Engineer: This site on a MaoC-like domain-containing protein mixes hydrophobic side chains with acids and bases across its strands. How does a nanobody cover the greasy patches without leaving buried charges unsatisfied?

The target is: MNKIKVGDRAIDKRRFSSADVQNYADLSGDFNPIHFDEDYAKDTIFKKPIVHGPLVITLITTLFAKELPGPGSVYLSHDIKYLHPVFIDDEVTAILEVIEVTDKQHVIIKTSCYNAQEILLLEGIARLKKY

The starting nanobody is: QVQLVESGGGLVQPGGSLRLSCVASGFPVRYFPINWFRQAPGKEREFVAGVWGLDATTYYADSVKGRFTVSRDDAKNTVYLQMNSLKPEDTGVYYCKRFQIVKDEDLWGQGTQVTVSS

This is the structural model for those sequences.
Amino acid sequence: MNKIKVGDRAIDKRRFSSADVQNYADLSGDFNPIHFDEDYAKDTIFKKPIVHGPLVITLITTLFAKELPGPGSVYLSHDIKYLHPVFIDDEVTAILEVIEVTDKQHVIIKTSCYNAQEILLLEGIARLKKY
Amino acid sequence: QVQLVESGGGLVQPGGSLRLSCVASGFPVRYFPINWFRQAPGKEREFVAGVWGLDATTYYADSVKGRFTVSRDDAKNTVYLQMNSLKPEDTGVYYCKRFQIVKDEDLWGQGTQVTVSS
Repeated sequence: MNKIKVGDRAIDKRRFSSADVQNYADLSGDFNPIHFDEDYAKDTIFKKPIVHGPLVITLITTLFAKELPGPGSVYLSHDIKYLHPVFIDDEVTAILEVIEVTDKQHVIIKTSCYNAQEILLLEGIARLKKY
Repeated sequence: QVQLVESGGGLVQPGGSLRLSCVASGFPVRYFPINWFRQAPGKEREFVAGVWGLDATTYYADSVKGRFTVSRDDAKNTVYLQMNSLKPEDTGVYYCKRFQIVKDEDLWGQGTQVTVSS
């Protein structure tokens, strides 16, 4: 198992389909019409339905678990700013980069997501512990 | 056209200082991680330092922490690497780098040579 160091990075991509959005709503209870109703969304600044912010974050948390810091890591905190909407079927790229590793084996990771037009969708700073 | 251009390298004595510049074209530096790497002869490129995010969070490899400082000037679309207390081990070609999402590959500058020698 490789030692985690500052500058280590992980990158992954996915799309979020209308079915994914429906499944997230069914699981979470978040049926806000901004995610579903075309007519409702037309009257907002977004102009069409948007993917749930927390659903987009699962691209990042999946990457925490499988790659950086990897299996057995515990997600302790995450300060997130949502900067731009994610629309159904957008290709979203997550970039994670380690910015600090502490004495107690906490890993501080800068996390960002972009769409296919390289627009910054969100950014944040996460703290995890790798046991 | 997206491009990174490094400058500011040179010959310096041990204990000296240099300031490198990385000028970006075709994209705003404030939205992407910009990392400095270096490559000594016969070795692979290694991470040195980076700057990331709207708040310009900086981070450093252990080997340079306390001696090197990254900064970002958004108005000039430029990232700087201030290198102090230079050692012969710091000798190499210094590159700045950004990941290109559309191409799914890193964009590298052409590099600038730093030589630390008596």

Analyst: Every binding verdict here rests on predicted structures, so both are computed rather than measured. Numbering is sequential along each chain, with no antibody scheme. Each step makes replacements in the parent sequence, the best binder so far.

Engineer: Does the Y59F and I101M variant enhance binding?

Analyst: No, it sharply reduces predicted binding. In the parent, CDR2's Y59 lies against target V6, E97 and I99 and hydrogen-bonds to E97, while CDR3's I101 rests on target T93, Y114 and E118. The variant has no reliable pose, so neither replacement can be singled out.

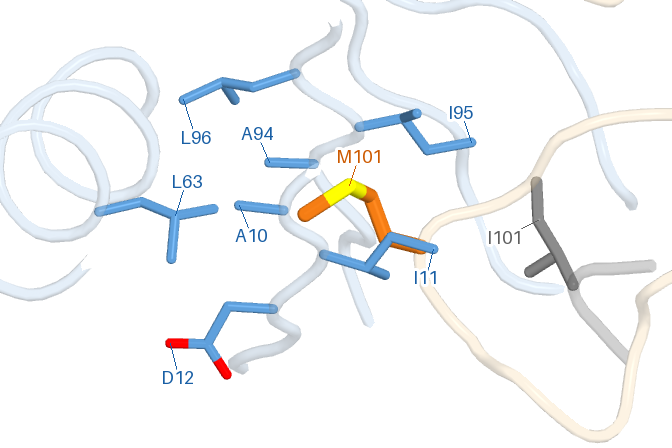
I101M is overlaid on the parent pose near target I11, A94 and I95, with the old side chain gray, the new one orange and target residues blue. The close-ups each come from a single predicted structure, whose polar contacts are dashed; some don't hold up in repeat predictions, and the text doesn't count them.

Engineer: What would you anticipate from Y31K, W52H and Y59F?

Analyst: A large predicted decline. Binder Y31 bonds through its backbone to target Y114, and binder W52 covers target I95, L96, E97, K110 and S112. Changing both CDR2 rings may disturb their shared patch around E97, but no dependable complex emerges to confirm it.

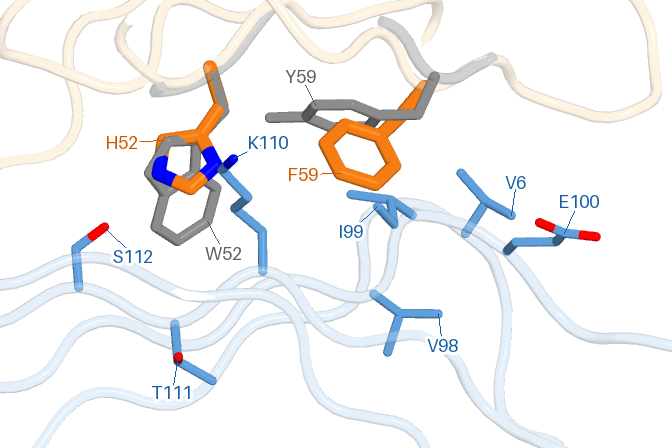
W52H and Y59F are overlaid on the parent pose near target V6, I99, K110 and S112.

Engineer: If the binder carried F32Y and Y59F, would binding get stronger?

Analyst: No, it is expected to weaken greatly. Binder F32, which leans on target Y114 and E118, gains a hydroxyl, while position 59 loses the one that bonds to target E97. The new contacts are too uncertain to explain the loss.

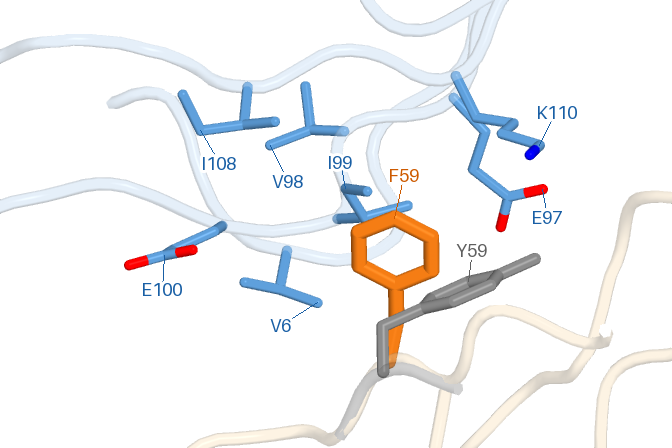
Y59F is superimposed on the parent pose beside target V6, E97 and I99.

Engineer: If W52K, Q100K and D106R were the only differences, would binding remain the same?

Analyst: No, predicted binding falls steeply. Binder Q100 only grazes target E118, but W52 supplies broad packing and D106 forms a salt bridge with target R9. No clear pose remains; losing the ring and setting arginine against arginine are plausible causes.

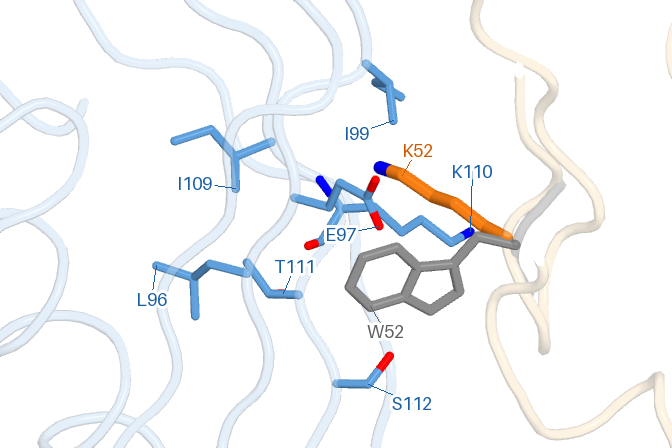
W52K is laid onto the parent pose near target E97, K110 and S112.

Engineer: Do W52F, D55S and D104P sacrifice binding strength?

Analyst: Yes, much of the modelled strength goes, along with any trustworthy pose. Phenylalanine cannot keep W52's hydrogen bond to target S112, nor serine D55's salt bridge to target K110. Binder D104 only brushes target K13, though proline could reshape CDR3.

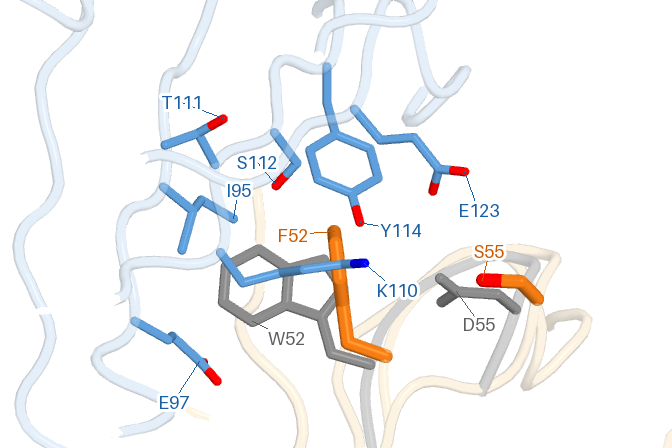
W52F and D55S are shown with target E97, K110, S112 and E123.

Engineer: Do Y59F, R98Y and F99Y do anything to binding at all?

Analyst: Yes, they greatly strengthen it in the prediction, and this becomes the parent sequence. Binder F59 still covers target V6, E97 and I99, without the hydrogen bond. Y98 gives up arginine's salt bridge and hardly reaches target E118, while Y99 touches target I95 as well as I11.

Elsewhere, binder W52 switches its hydrogen bond from target S112 to Y114, binder T57 bonds to target K110, and binder D104 meets target K13, though I101 loses its backbone bond to target E118. Broader packing may outweigh the lost polar contacts, but the credit belongs to the combination.

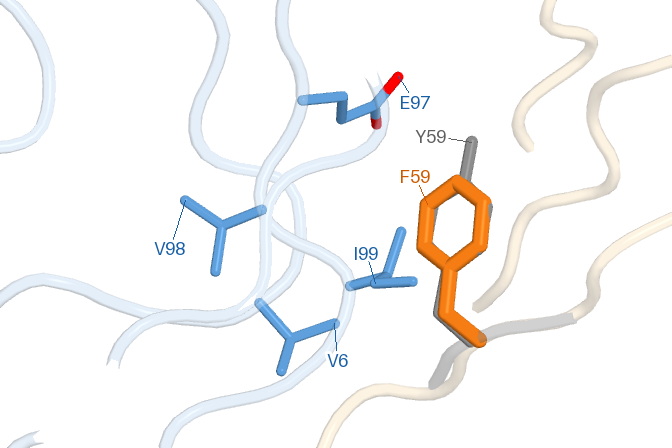
Y59F is shown beside target V6, E97, V98 and I99.

Engineer: Does adding Y98E, D104N and D106P enhance binding?

Analyst: No, computed binding drops heavily, and the binder's placement becomes uncertain. Proline removes D106's salt bridge to target R9, asparagine removes a negative charge beside target K13, and E98 puts an acid near target E118. All three plausibly worsen the charge match.

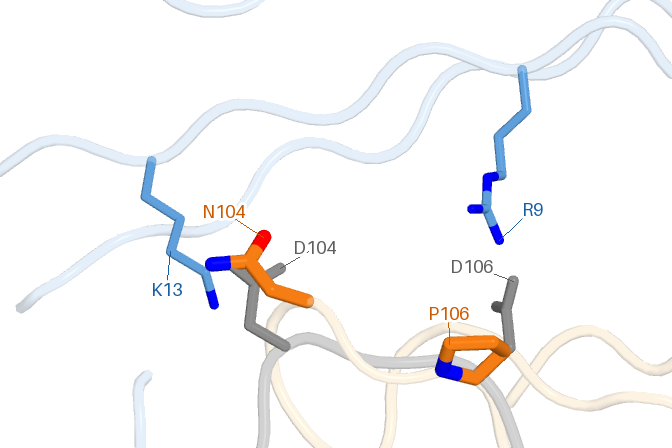
D104N and D106P are overlaid on the parent pose near target R9 and K13.

Engineer: What outcome would you anticipate for F32L, D55N and F59V?

Analyst: A predicted decline. Binder L32 keeps its contacts with target Y114 and E118, but N55 loses the salt bridge to target K110, and V59 reaches only target I99, leaving V6 and E97. Binder W52 also loses some packing. New contacts, from binder P33 to target I95 and binder Y98 to target E118, apparently cannot compensate.

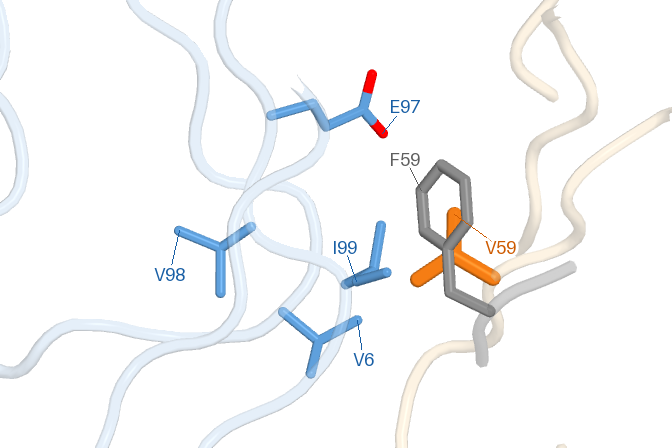
F59V is shown with target V6, E97 and I99.

Engineer: With Y31S and D104R, would binding get stronger?

Analyst: No, it is predicted to weaken instead. Binder S31 retains the backbone bond to target Y114 but loses the ring's contact with target L120. Binder R104 still touches target K13, now pairing like charges. Either cost might outweigh the hydrogen bonds gained to target S112 and E118.

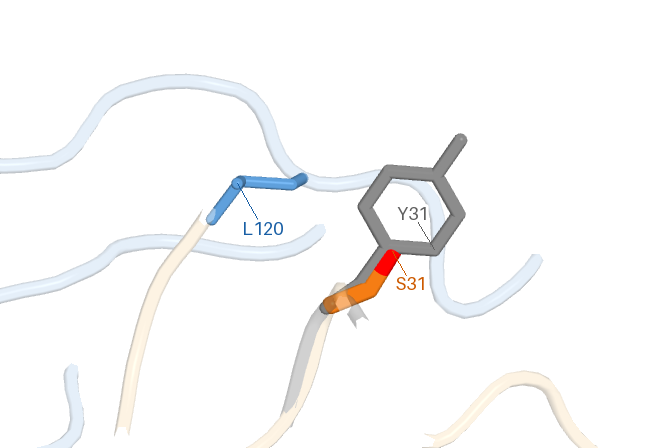
Y31S is shown next to target L120.

Engineer: Would binding remain the same with just K97Y and Y99S?

Analyst: No, it decreases sharply in the model. Replacing binder K97 should relieve repulsion from target R9, but serine lacks the ring that Y99 lays over target I11 and I95. Lost packing may dominate, although there is no convincing pose to inspect.

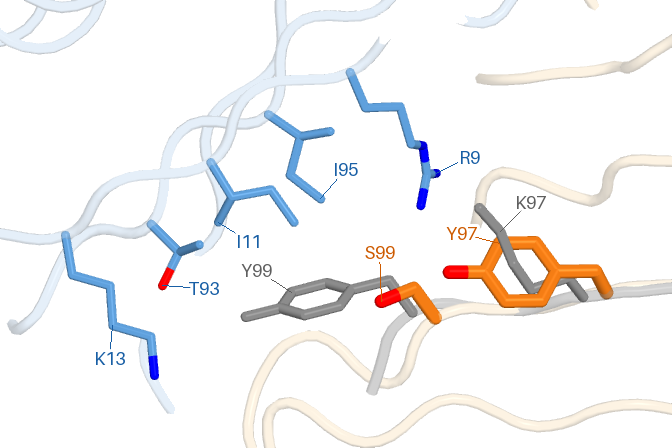
Y99S and K97Y are shown with target R9, I11 and I95.

Engineer: Do G53D, D55S and Y99E sacrifice strength?

Analyst: Yes, the predicted loss is large. Binder G53, at the fringe of target K110 and E123, gains an acid, D55's salt bridge to K110 is removed, and a carboxylate replaces the ring over target I11 and I95. Burying charge there is probably costly, but the new geometry is unresolved.

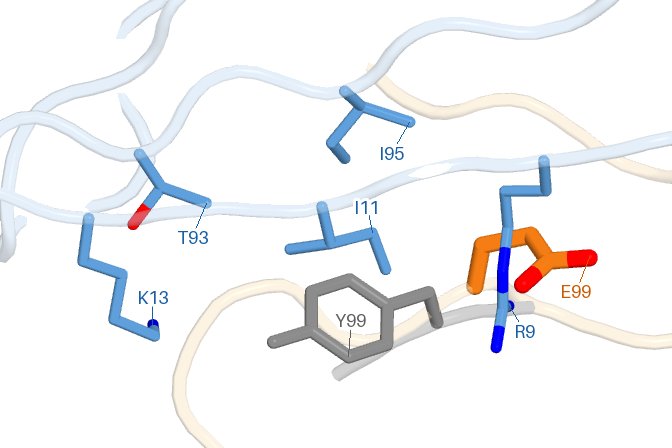
Y99E is laid onto the parent pose near target I11, T93 and I95.

Engineer: Do N35D and I101Y affect binding at all?

Analyst: Yes, they are expected to weaken it severely. Binder N35 hydrogen-bonds to target E97, which aspartate would likely repel. Tyrosine may also crowd I101's place against target T93, Y114 and E118. Without a credible pose, both remain inferences.

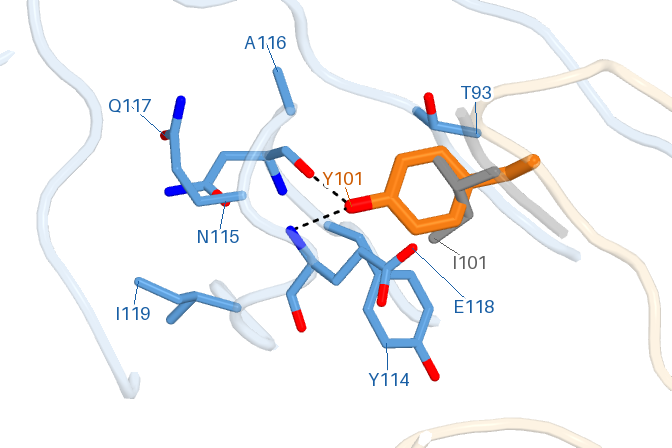
I101Y is shown among target T93, Y114 and E118.

Engineer: Does the Y31K and W52H variant enhance binding?

Analyst: Yes, it enhances predicted binding and becomes the parent sequence. Binder K31 keeps the backbone bond to target Y114 but loses contact with L120. H52 covers less than tryptophan and drops its bond to Y114, yet hydrogen-bonds to target E97 and S112; a compact ring with two nitrogens may suit this polar patch. Binder P33 now meets target I95, and binder T57 settles against target I99 and K110.

The same pair fares badly alongside Y59F in the second step. The only difference now is R98Y and F99Y, so the CDR3 background matters.

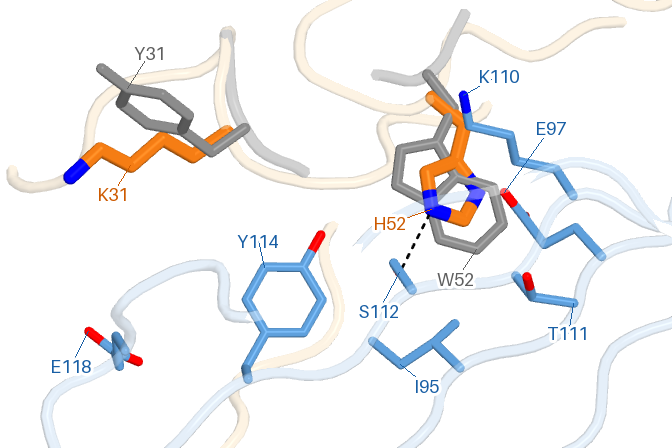
W52H and Y31K are shown with target E97, K110, S112 and Y114.

Engineer: What would you anticipate from K31L, F59Y and V102T?

Analyst: A steep computed decline. Binder L31 keeps the backbone bond to target Y114, and T102 adds one to target E118. Binder Y59 regains its hydrogen bond to target E97, while H52 loses both its bond and its packing there. The two side chains may compete for that glutamate, though this step does not isolate F59Y.

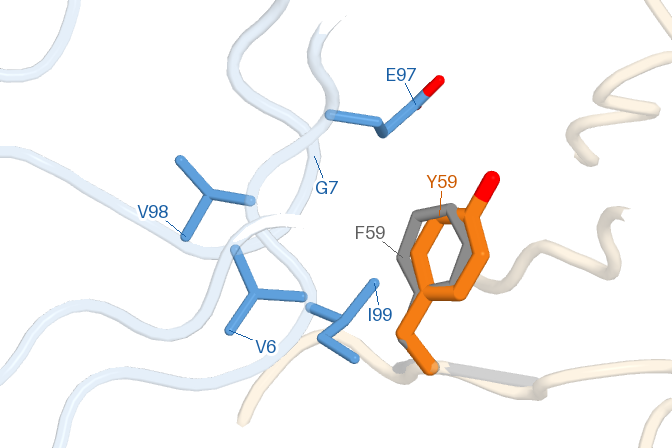
F59Y is shown beside target V6, E97 and I99.

Engineer: If the binder carried H52D, K97D and I101D, would binding get stronger?

Analyst: No, it is modelled as far weaker, with no settled pose. Binder D97 could attract target R9, but D52 puts an acid where histidine bonds to target E97, and D101 brings charge where isoleucine rests on target T93 and Y114. Those penalties probably prevail.

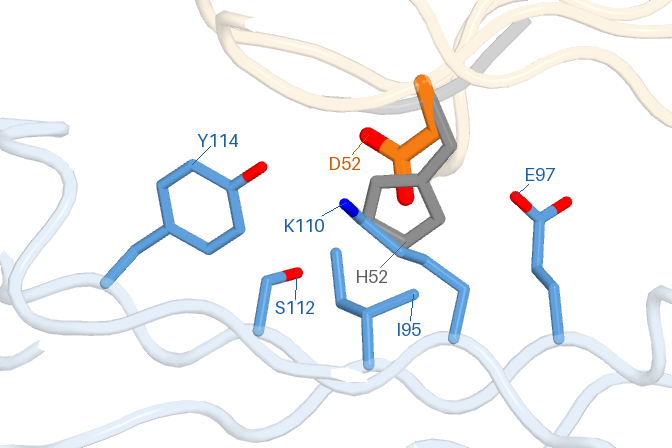
H52D is overlaid on the parent pose near target E97, K110 and S112.

Engineer: If L54S, F59G and I101Q were the only differences, would binding remain the same?

Analyst: No, a large decrease is predicted. Binder S54 and Q101 keep their backbone bonds and add hydrogen bonds to target E123 and T93, respectively. However, G59 scarcely reaches target V6 and I99, and binder H52 loses its bond to target E97. The extra polar contacts seem a poor trade for aromatic packing.

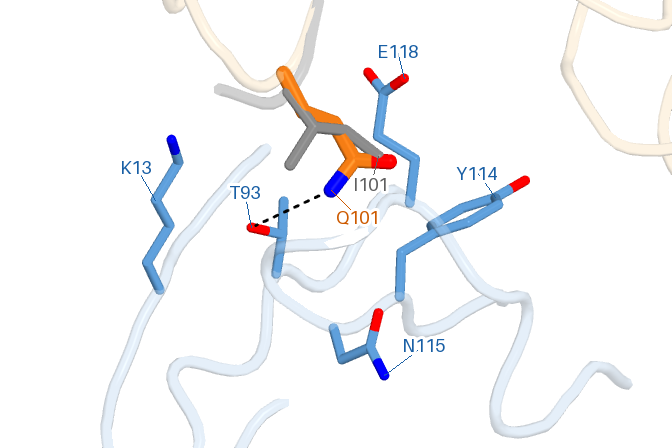
I101Q is shown with target K13, T93 and Y114.

Engineer: Which design is best overall?

Analyst: The one carrying Y31K, W52H, Y59F, R98Y and F99Y, which has a confidently modelled interface and is predicted to bind far better than the start.

Its sequence is: QVQLVESGGGLVQPGGSLRLSCVASGFPVRKFPINWFRQAPGKEREFVAGVHGLDATTFYADSVKGRFTVSRDDAKNTVYLQMNSLKPEDTGVYYCKYYQIVKDEDLWGQGTQVTVSS

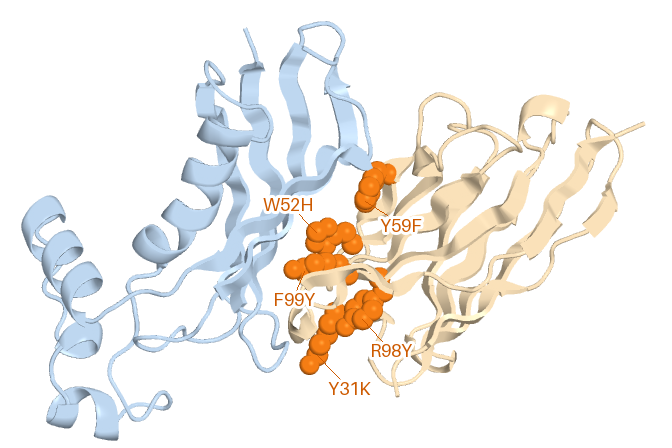
The final complex shows the target in pale blue and the binder in pale orange, with side chains that differ from the start as orange spheres.

Engineer: What does this target want from a binder?

Analyst: The replacements come in groups, so individual roles are inferred. The predictions favor aromatic cover for the hydrophobic patches, with binder F59 over target V6 and I99 and binder Y99 over target I11 and I95, plus aliphatic I101 against target T93 and Y114. With Y98 and Y99 present, they favor compact, polar H52, which joins binder N35 in bonding to target E97. Binder acids D55 and D106 pair with target K110 and R9.

They disfavor shrinking binder positions 59 or 99, placing acids against target E97 or the hydrophobic patches, and adding positive charge near target R9 or K13. An extra hydrogen bond appears to offer little when it costs packing or a neighbour's bond.